# Substitutions in a minibinder against a Collimonas response regulator

The target is a response regulator receiver domain-containing protein from Collimonas.

Target sequence: MNTIAELSILIVEDHPLQQKLLAEQLHRWGCHSVVVANDGVEAIEVMARLPVDVVFCDINMPNMNGSRFAVRQAELARNAGQALPMLVWMSSDERKVLDLHIMLAREAGFPHVCAYSKPPTASTVLQILRNVLLFKEGRVV

Starting binder: SVDRNLAALQWAARRALLDPEDIVQTLVRILVRLKRQNADSGAHIARVRRIVAEVRSRFPGDHETIDRLYREAQ

Predicted structure:
């Protein structure tokens, strides 16, 4: 049986305060398998070594922006025959821009993509974690 | 749907909301998928081509990248 506590979570965020705020909210909900990557290049390296159930990713990052990370990771997963995690965009952009990035990641191959404006509320984070559990159980979100 | 996604990409191009490379990469993925399907996709394929041409026209500094991505999808 899958629980929130058992989820493997990757945070892709270059800003240390934003990393800490999200990690604290995840810990509040009982998530302890939380890894942080500072950009898309680091995120790809983590995902090559560790299973990940959900990625919380900032759209705007140095070195490799979020959408380019998503395209690259989807290519790598497809070539390796690996499943992709749920992807959660984090951004200060307006909703229409968030919706464009959701569409880009889905077209790249991510089966479940959503987004929220930074900073998230604790209830928003909990709802996302519940959706990850449904996704892992094969239920359509 | 394909129609909704193409409209969104065209809108993004017209408003310069995304890098032209990201728009064209997504259009190319749609095009490749459409070509692999047994369903009649001729109208959607033609629409993809028109949007790529519009992106090329709107982003002249990106012609080489756009042309390469589109050529690789053929």
């Amino acid at each position: 049986m899958n629980t929130i506590a058992e989820l493997s979570i990757l945070i892709v965020e270059d800003h240390p305060l934003q990393q800490k705020l999200l990690a604290e909210q995840l810990h509040r909900w009982g998530c302890h398998s939380v890894v942080v990557a500072n950009d898309g290049v680091e995120a790809i390296e983590v995902m090559a070594r560790l299973p990940v159930d959900v990625v919380f990713c900032d759209i705007n990052m140095p070195n490799m922006n979020g959408s380019r990370f998503a395209v690259r990771q989807a290519e790598l997963a497809r070539n390796a025959g690996q499943a992709l995690p749920m992807l959660v965009w984090m951004s200060s952009d307006e909703r229409k821009v968030l919706d464009l990035h959701i569409m880009l990641a889905r077209e790249a191959g991510f089966p479940h993509v959503c987004a929220y404006s930074k900073p998230p509320t604790a209830s928003t984070v909990l709802q996302i974690l519940r959706n990850v559990l449904l996704f892992k159980e094969g239920r359509v979100v | 749907s394909v129609d909704r996604n193409l409209a969104a990409l065209q809108w993004a191009a017209r408003r310069a909301l995304l890098d032209p490379e990201d728009i064209v990469q997504t259009l190319v993925r749609i095009l490749v998928r459409l070509k692999r399907q047994n369903a009649d996709s001729g109208a959607h394929i033609a629409r993809v081509r028109r949007i790529v041409a519009e992106v090329r026209s709107r982003f002249p500094g990106d012609h080489e990248t756009i042309d390469r991505l589109y050529r690789e999808a053929q």

None of these binders has been made or assayed, and all structures and binding effects are predictions.

## Binder helices 1 and 2 and their connecting loop

Trial 1 combines A12Q in helix 1 with D22E in helix 2, and the modelled interface deteriorates sharply. Originally, A12 rests against target L100 and D22 forms a salt bridge with target R68; the variant cannot be placed reliably. A polar amide beside leucine or an overlong acid could be responsible.

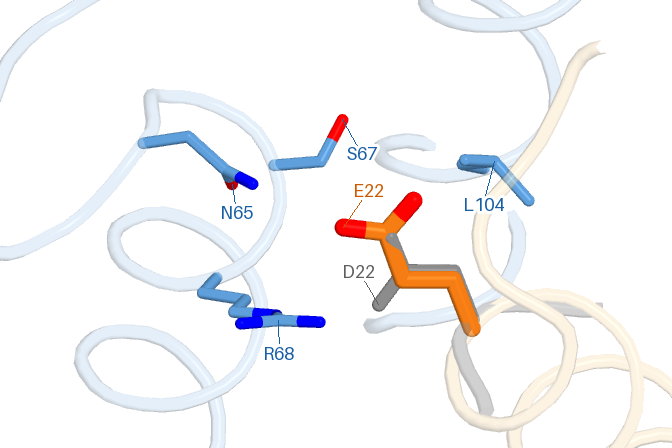
D22E overlaid on the earlier pose, with the old side chain gray, the new one orange, and target N65, S67, R68 and L104 blue. Throughout, dashed lines are the polar contacts of just the one model drawn; the description keeps to bonds found in a majority of the models.

In trial 2, N5Y in helix 1 is predicted to be deleterious. The asparagine contacts target M103 and hydrogen-bonds to target E107, while the variant has no dependable pose. A bulky ring may be unable to reproduce that compact polar contact.

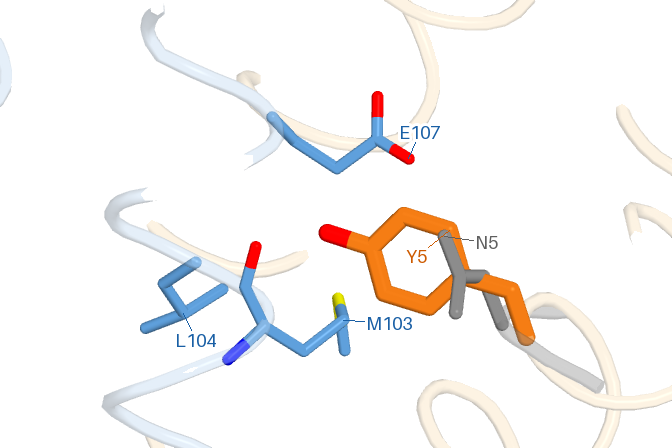
N5Y overlaid on the earlier pose, near target M103, L104 and E107.

Trial 3 pairs N5H with D22R, and the predicted effect is strongly deleterious. The binder's placement becomes uncertain. Arginine replaces the acidic partner of target R68 with a like charge, a plausible penalty, although the histidine may also contribute.

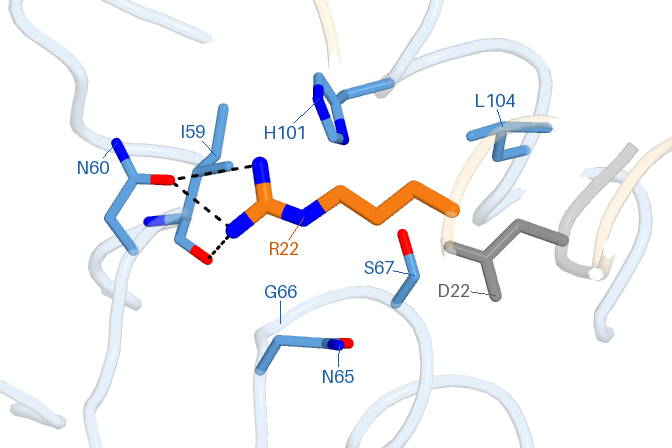
D22R with target residues including N65, S67, H101 and L104.

A7E and L18E, both in helix 1, are together predicted to be neutral in trial 4. Neither residue at binder position 7 makes a lasting target contact. L18 meets target L100, H101 and L104, whereas E18 retains only L104, suggesting that some of the leucine's packing is dispensable. The starting sequence remains the working design.

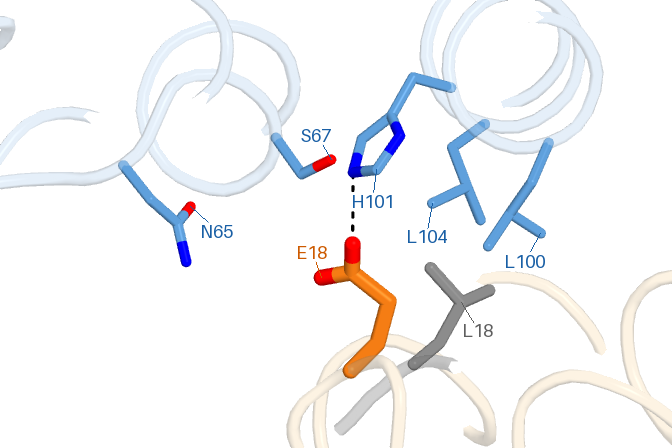
L18E with target residues including L100, H101 and L104.

Trial 5 introduces D19Y in the loop and Q25R in helix 2, and the modelled interface improves. Y19 exchanges a salt bridge to target R68 for packing against it, as aromatic rings often do with arginine. R25 grazes target V71 and E75, where Q25 grazes only V71, and binder L18 loses target H101. Neither substitution can be credited alone, and both enter the working design.

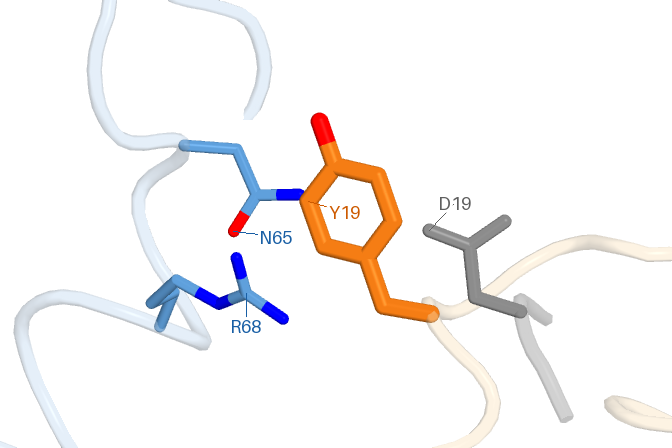
D19Y beside target N65 and R68.

## Around target L104 and E107

In trial 6, R29M and R33A in helix 2 are predicted to be strongly deleterious. R29 hydrogen-bonds to the backbone of target E107 and contacts target A108, while R33 forms a salt bridge with E107. The variant has no reliable placement. Losing these polar links probably outweighs any relief of repulsion between R29 and target R78.

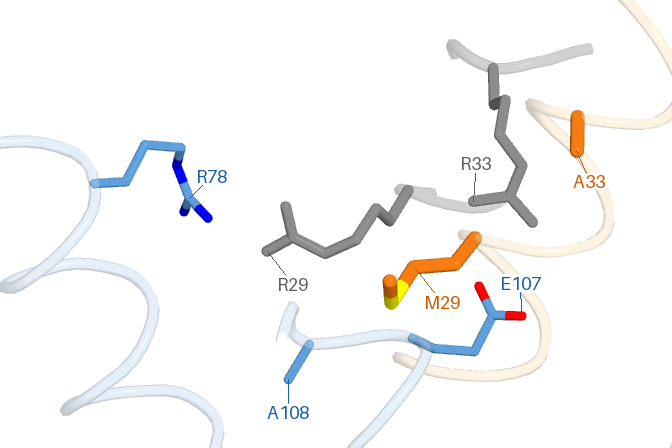
R29M and R33A with target R78, E107 and A108.

With A12F and R33M in trial 7, the modelled interface deteriorates. F12 reaches target H101 and L104 as well as L100, but M33 gives up the salt bridge to target E107. The pose shifts: binder N5 and L9 lose target M103, and binder W11 loses target K96. New contacts, including binder R4 against M103, apparently fail to compensate.

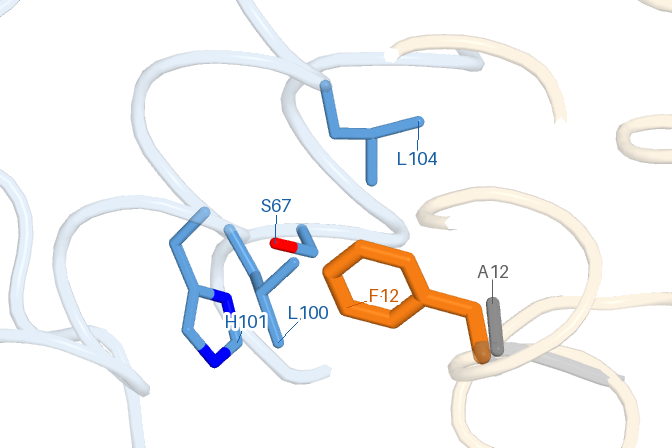
A12F near target L100, H101 and L104, with the old binder overlaid on the new pose.

Trial 8 makes R29F and R33E, a pair predicted to be highly deleterious. No dependable pose emerges. Phenylalanine's ring cannot replace the hydrogen bond to the backbone of target E107, and E33 would be expected to repel that acid.

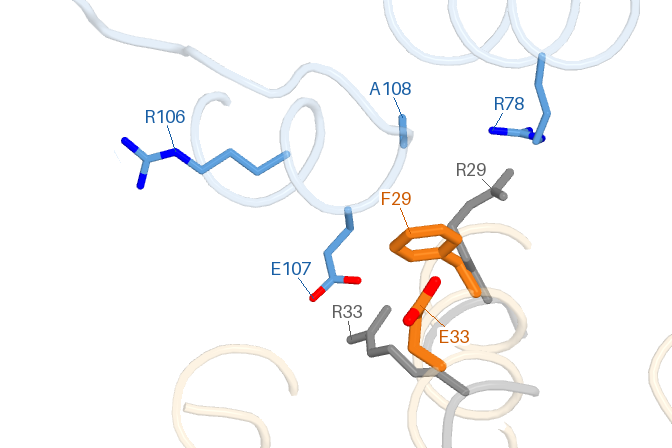
R29F and R33E overlaid on the earlier pose, near target R78, E107 and A108.

Trial 9 applies L18E alone, and the modelled interface improves. Binder position 18 loses its contacts with target L100 and L104, and the pose shifts. Binder R4 gains a salt bridge to target D99, despite nearing target R95, and binder A8 meets L100. Meanwhile, binder N5 loses its hydrogen bond, and binder L17 and Y19 leave target L100 and R68, respectively.

The gain may come from this repositioning. The neutral result in trial 4, with A7E and without Y19 and R25, suggests that it depends on context. L18E joins the working design.

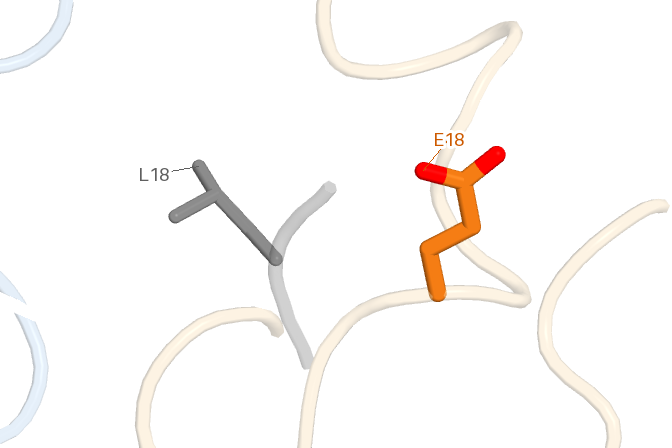
L18E, with the old binder overlaid on the new pose and no target residue close enough to draw.

R29H and I30Q in helix 2 make the modelled interface deteriorate greatly in trial 10. In the working design, R29 lies against target E107, and I30 against target M103, L104 and E107. The variant cannot be placed with confidence. Glutamine may suit this largely nonpolar patch poorly, and histidine lacks arginine's reach.

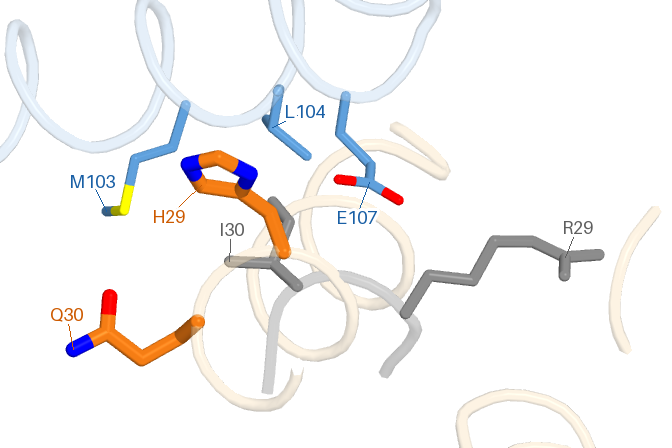
I30Q and R29H overlaid on the earlier pose, near target M103, L104 and E107.

## The target helix from K96 to L104 and the binder scaffold

Trial 11 combines N5I and W11Q in helix 1 and is predicted to be strongly deleterious. N5 contacts target M103, and W11 covers target K96, V97 and L100; the variant's pose is uncertain. Removing the broad indole surface could explain this, as could fitting a branched side chain at position 5.

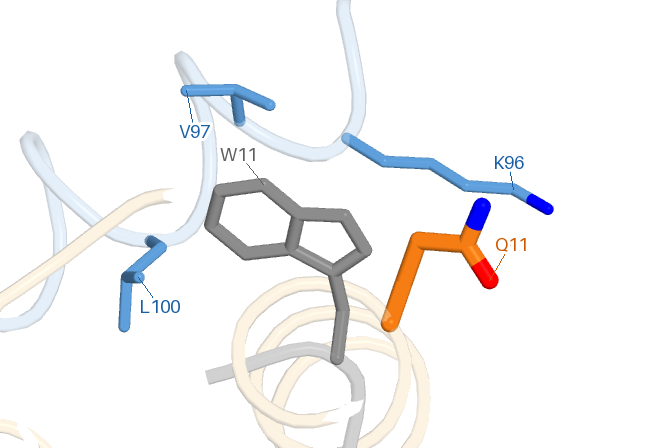
W11Q with target K96, V97 and L100.

In trial 12, N5A accompanies the loop substitution P20G, and the modelled interface deteriorates markedly. The original residues touch target M103 and R68, respectively, and no reliable pose remains. Both substitutions remove packing surface, and glycine may also loosen the loop.

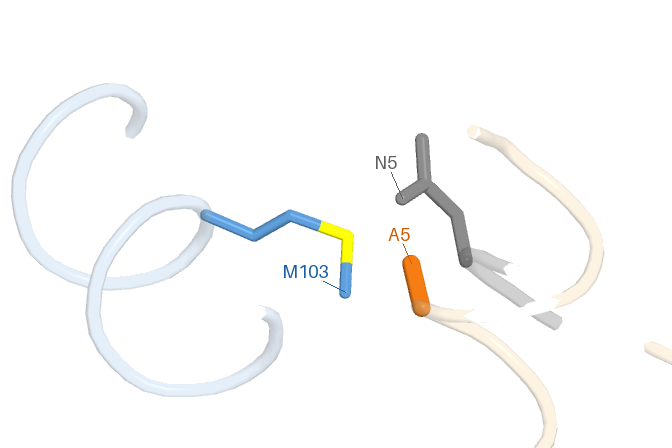
N5A overlaid on the earlier pose, beside target M103.

W11Y, the sole substitution in trial 13, is predicted to be deleterious. Tyrosine keeps target K96 and V97 but loses L100, suggesting that the smaller ring covers this surface less fully.

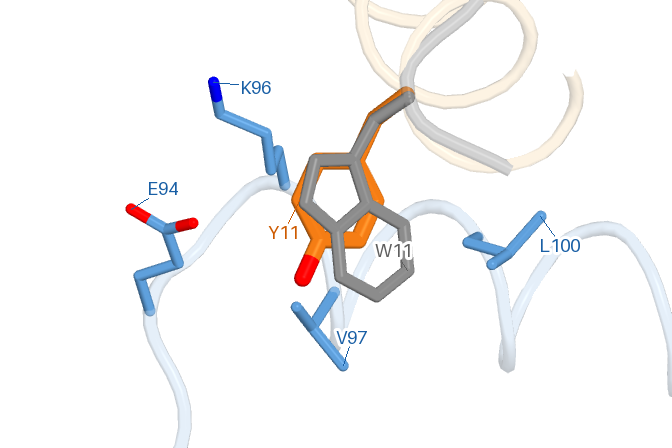
W11Y with target E94, K96, V97 and L100.

Trial 14 places A8V in helix 1 and T26V in helix 2, and the modelled interface improves. A8 contacts target K96 and L100, whereas V8 meets target D99, L100 and M103. V26 keeps threonine's contacts with target L104 and E107 and adds V71. Binder W11 loses L100. Modest additions of nonpolar surface seem to fit here, though their contributions are not separated. Both are carried forward.

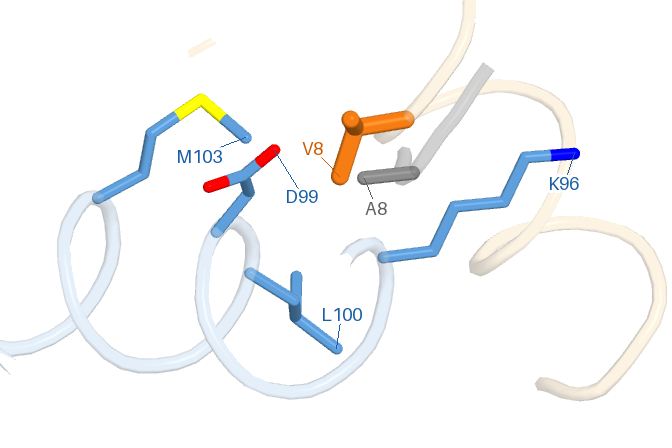
A8V with target K96, D99, L100 and M103.

For W11Y with the loop substitution P60R, trial 15 predicts a strongly deleterious effect. W11 rests against target K96 and V97, while P60 has no persistent target contact. The variant's placement is unreliable, and any effect of losing the proline may act through the binder's fold.

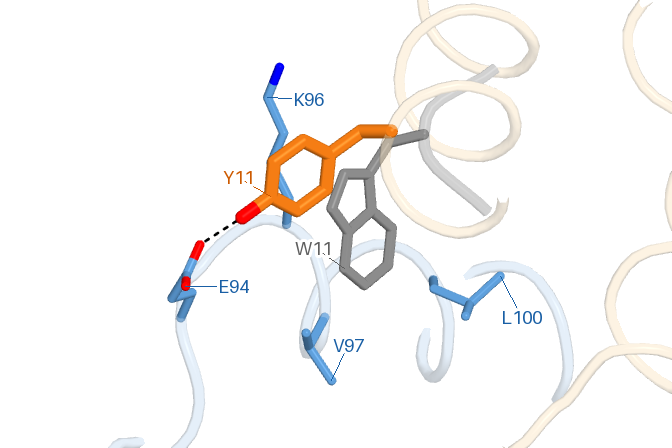
W11Y near target E94, K96, V97 and L100.

Trial 16 applies W11Y alone to the same working design, and the modelled interface deteriorates. Both rings contact target K96 and V97, so a lost partner does not explain the result, although a smaller ring surface might. The milder decline than in trial 15 suggests that P60R adds a penalty there.

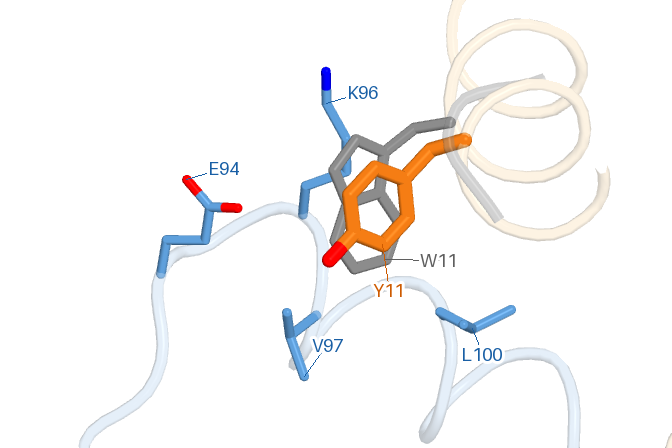
W11Y alongside target E94, K96, V97 and L100.

In trial 17, N5L in helix 1 and L27V in helix 2 are predicted to be highly deleterious. L5 still contacts target M103, but V27 only brushes target L104, against which L27 sits closely. The shorter side chain may leave a gap, though N5L could share responsibility.

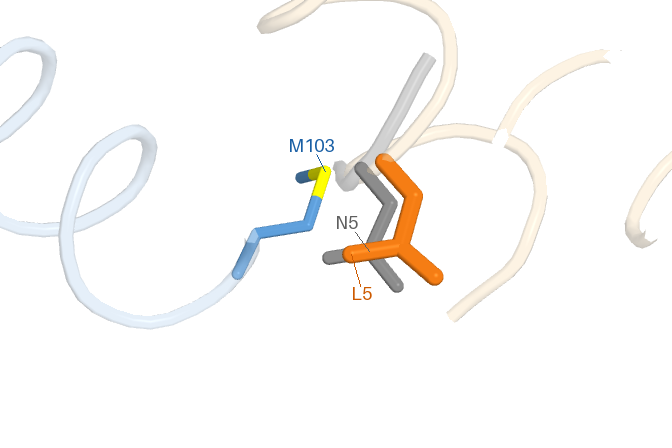
N5L beside target M103.

Trial 18 makes V48I in helix 3, which is predicted to be neutral. Neither side chain steadily contacts the target. Although binder V8 gains a contact with target K96, the working design stays unchanged.

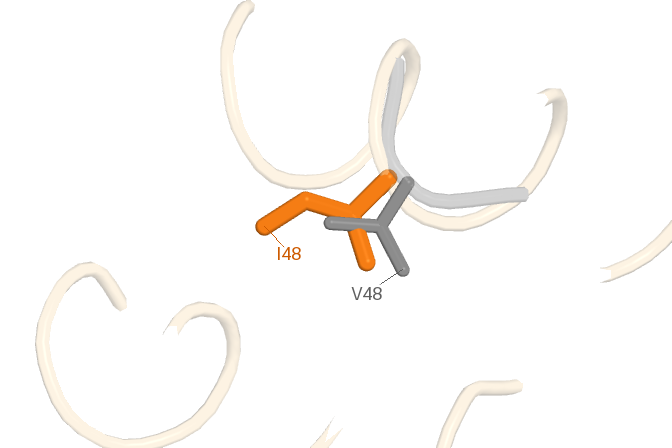
V48I, with no target residue close enough to draw.

## What the predictions favor at this interface

The best design carries A8V, L18E, D19Y, Q25R and T26V. Its interface is modelled with confidence and is predicted to be far better than that of the starting binder.

Final binder: SVDRNLAVLQWAARRALEYPEDIVRVLVRILVRLKRQNADSGAHIARVRRIVAEVRSRFPGDHETIDRLYREAQ

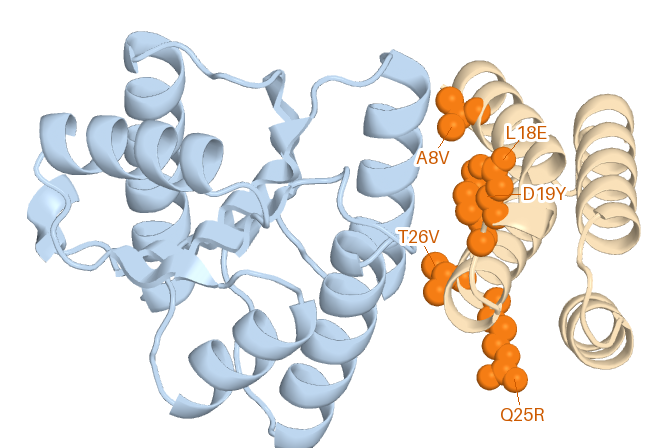
The final complex, with the target pale blue, the binder pale orange, and side chains that differ from the start as orange spheres.

The predictions favor nonpolar coverage of target L100, M103 and L104. Binder V8, L9 and A12 supply it from helix 1, and I23, V26, L27 and I30 from helix 2. Against target K96 and V97, binder position 11 prefers tryptophan even to tyrosine. Complementary charges surround this patch: binder R4 pairs with target D99, binder D22 with target R68, and binder R29 and R33 with target E107.

The predictions disfavor smaller side chains at binder position 11 and tyrosine at position 5, where every variant lacking asparagine fares worse. They also argue against replacing binder D22, R29 or R33, enlarging A12, shortening L27, making I30 polar, or removing P20 or P60, although that evidence comes from paired substitutions.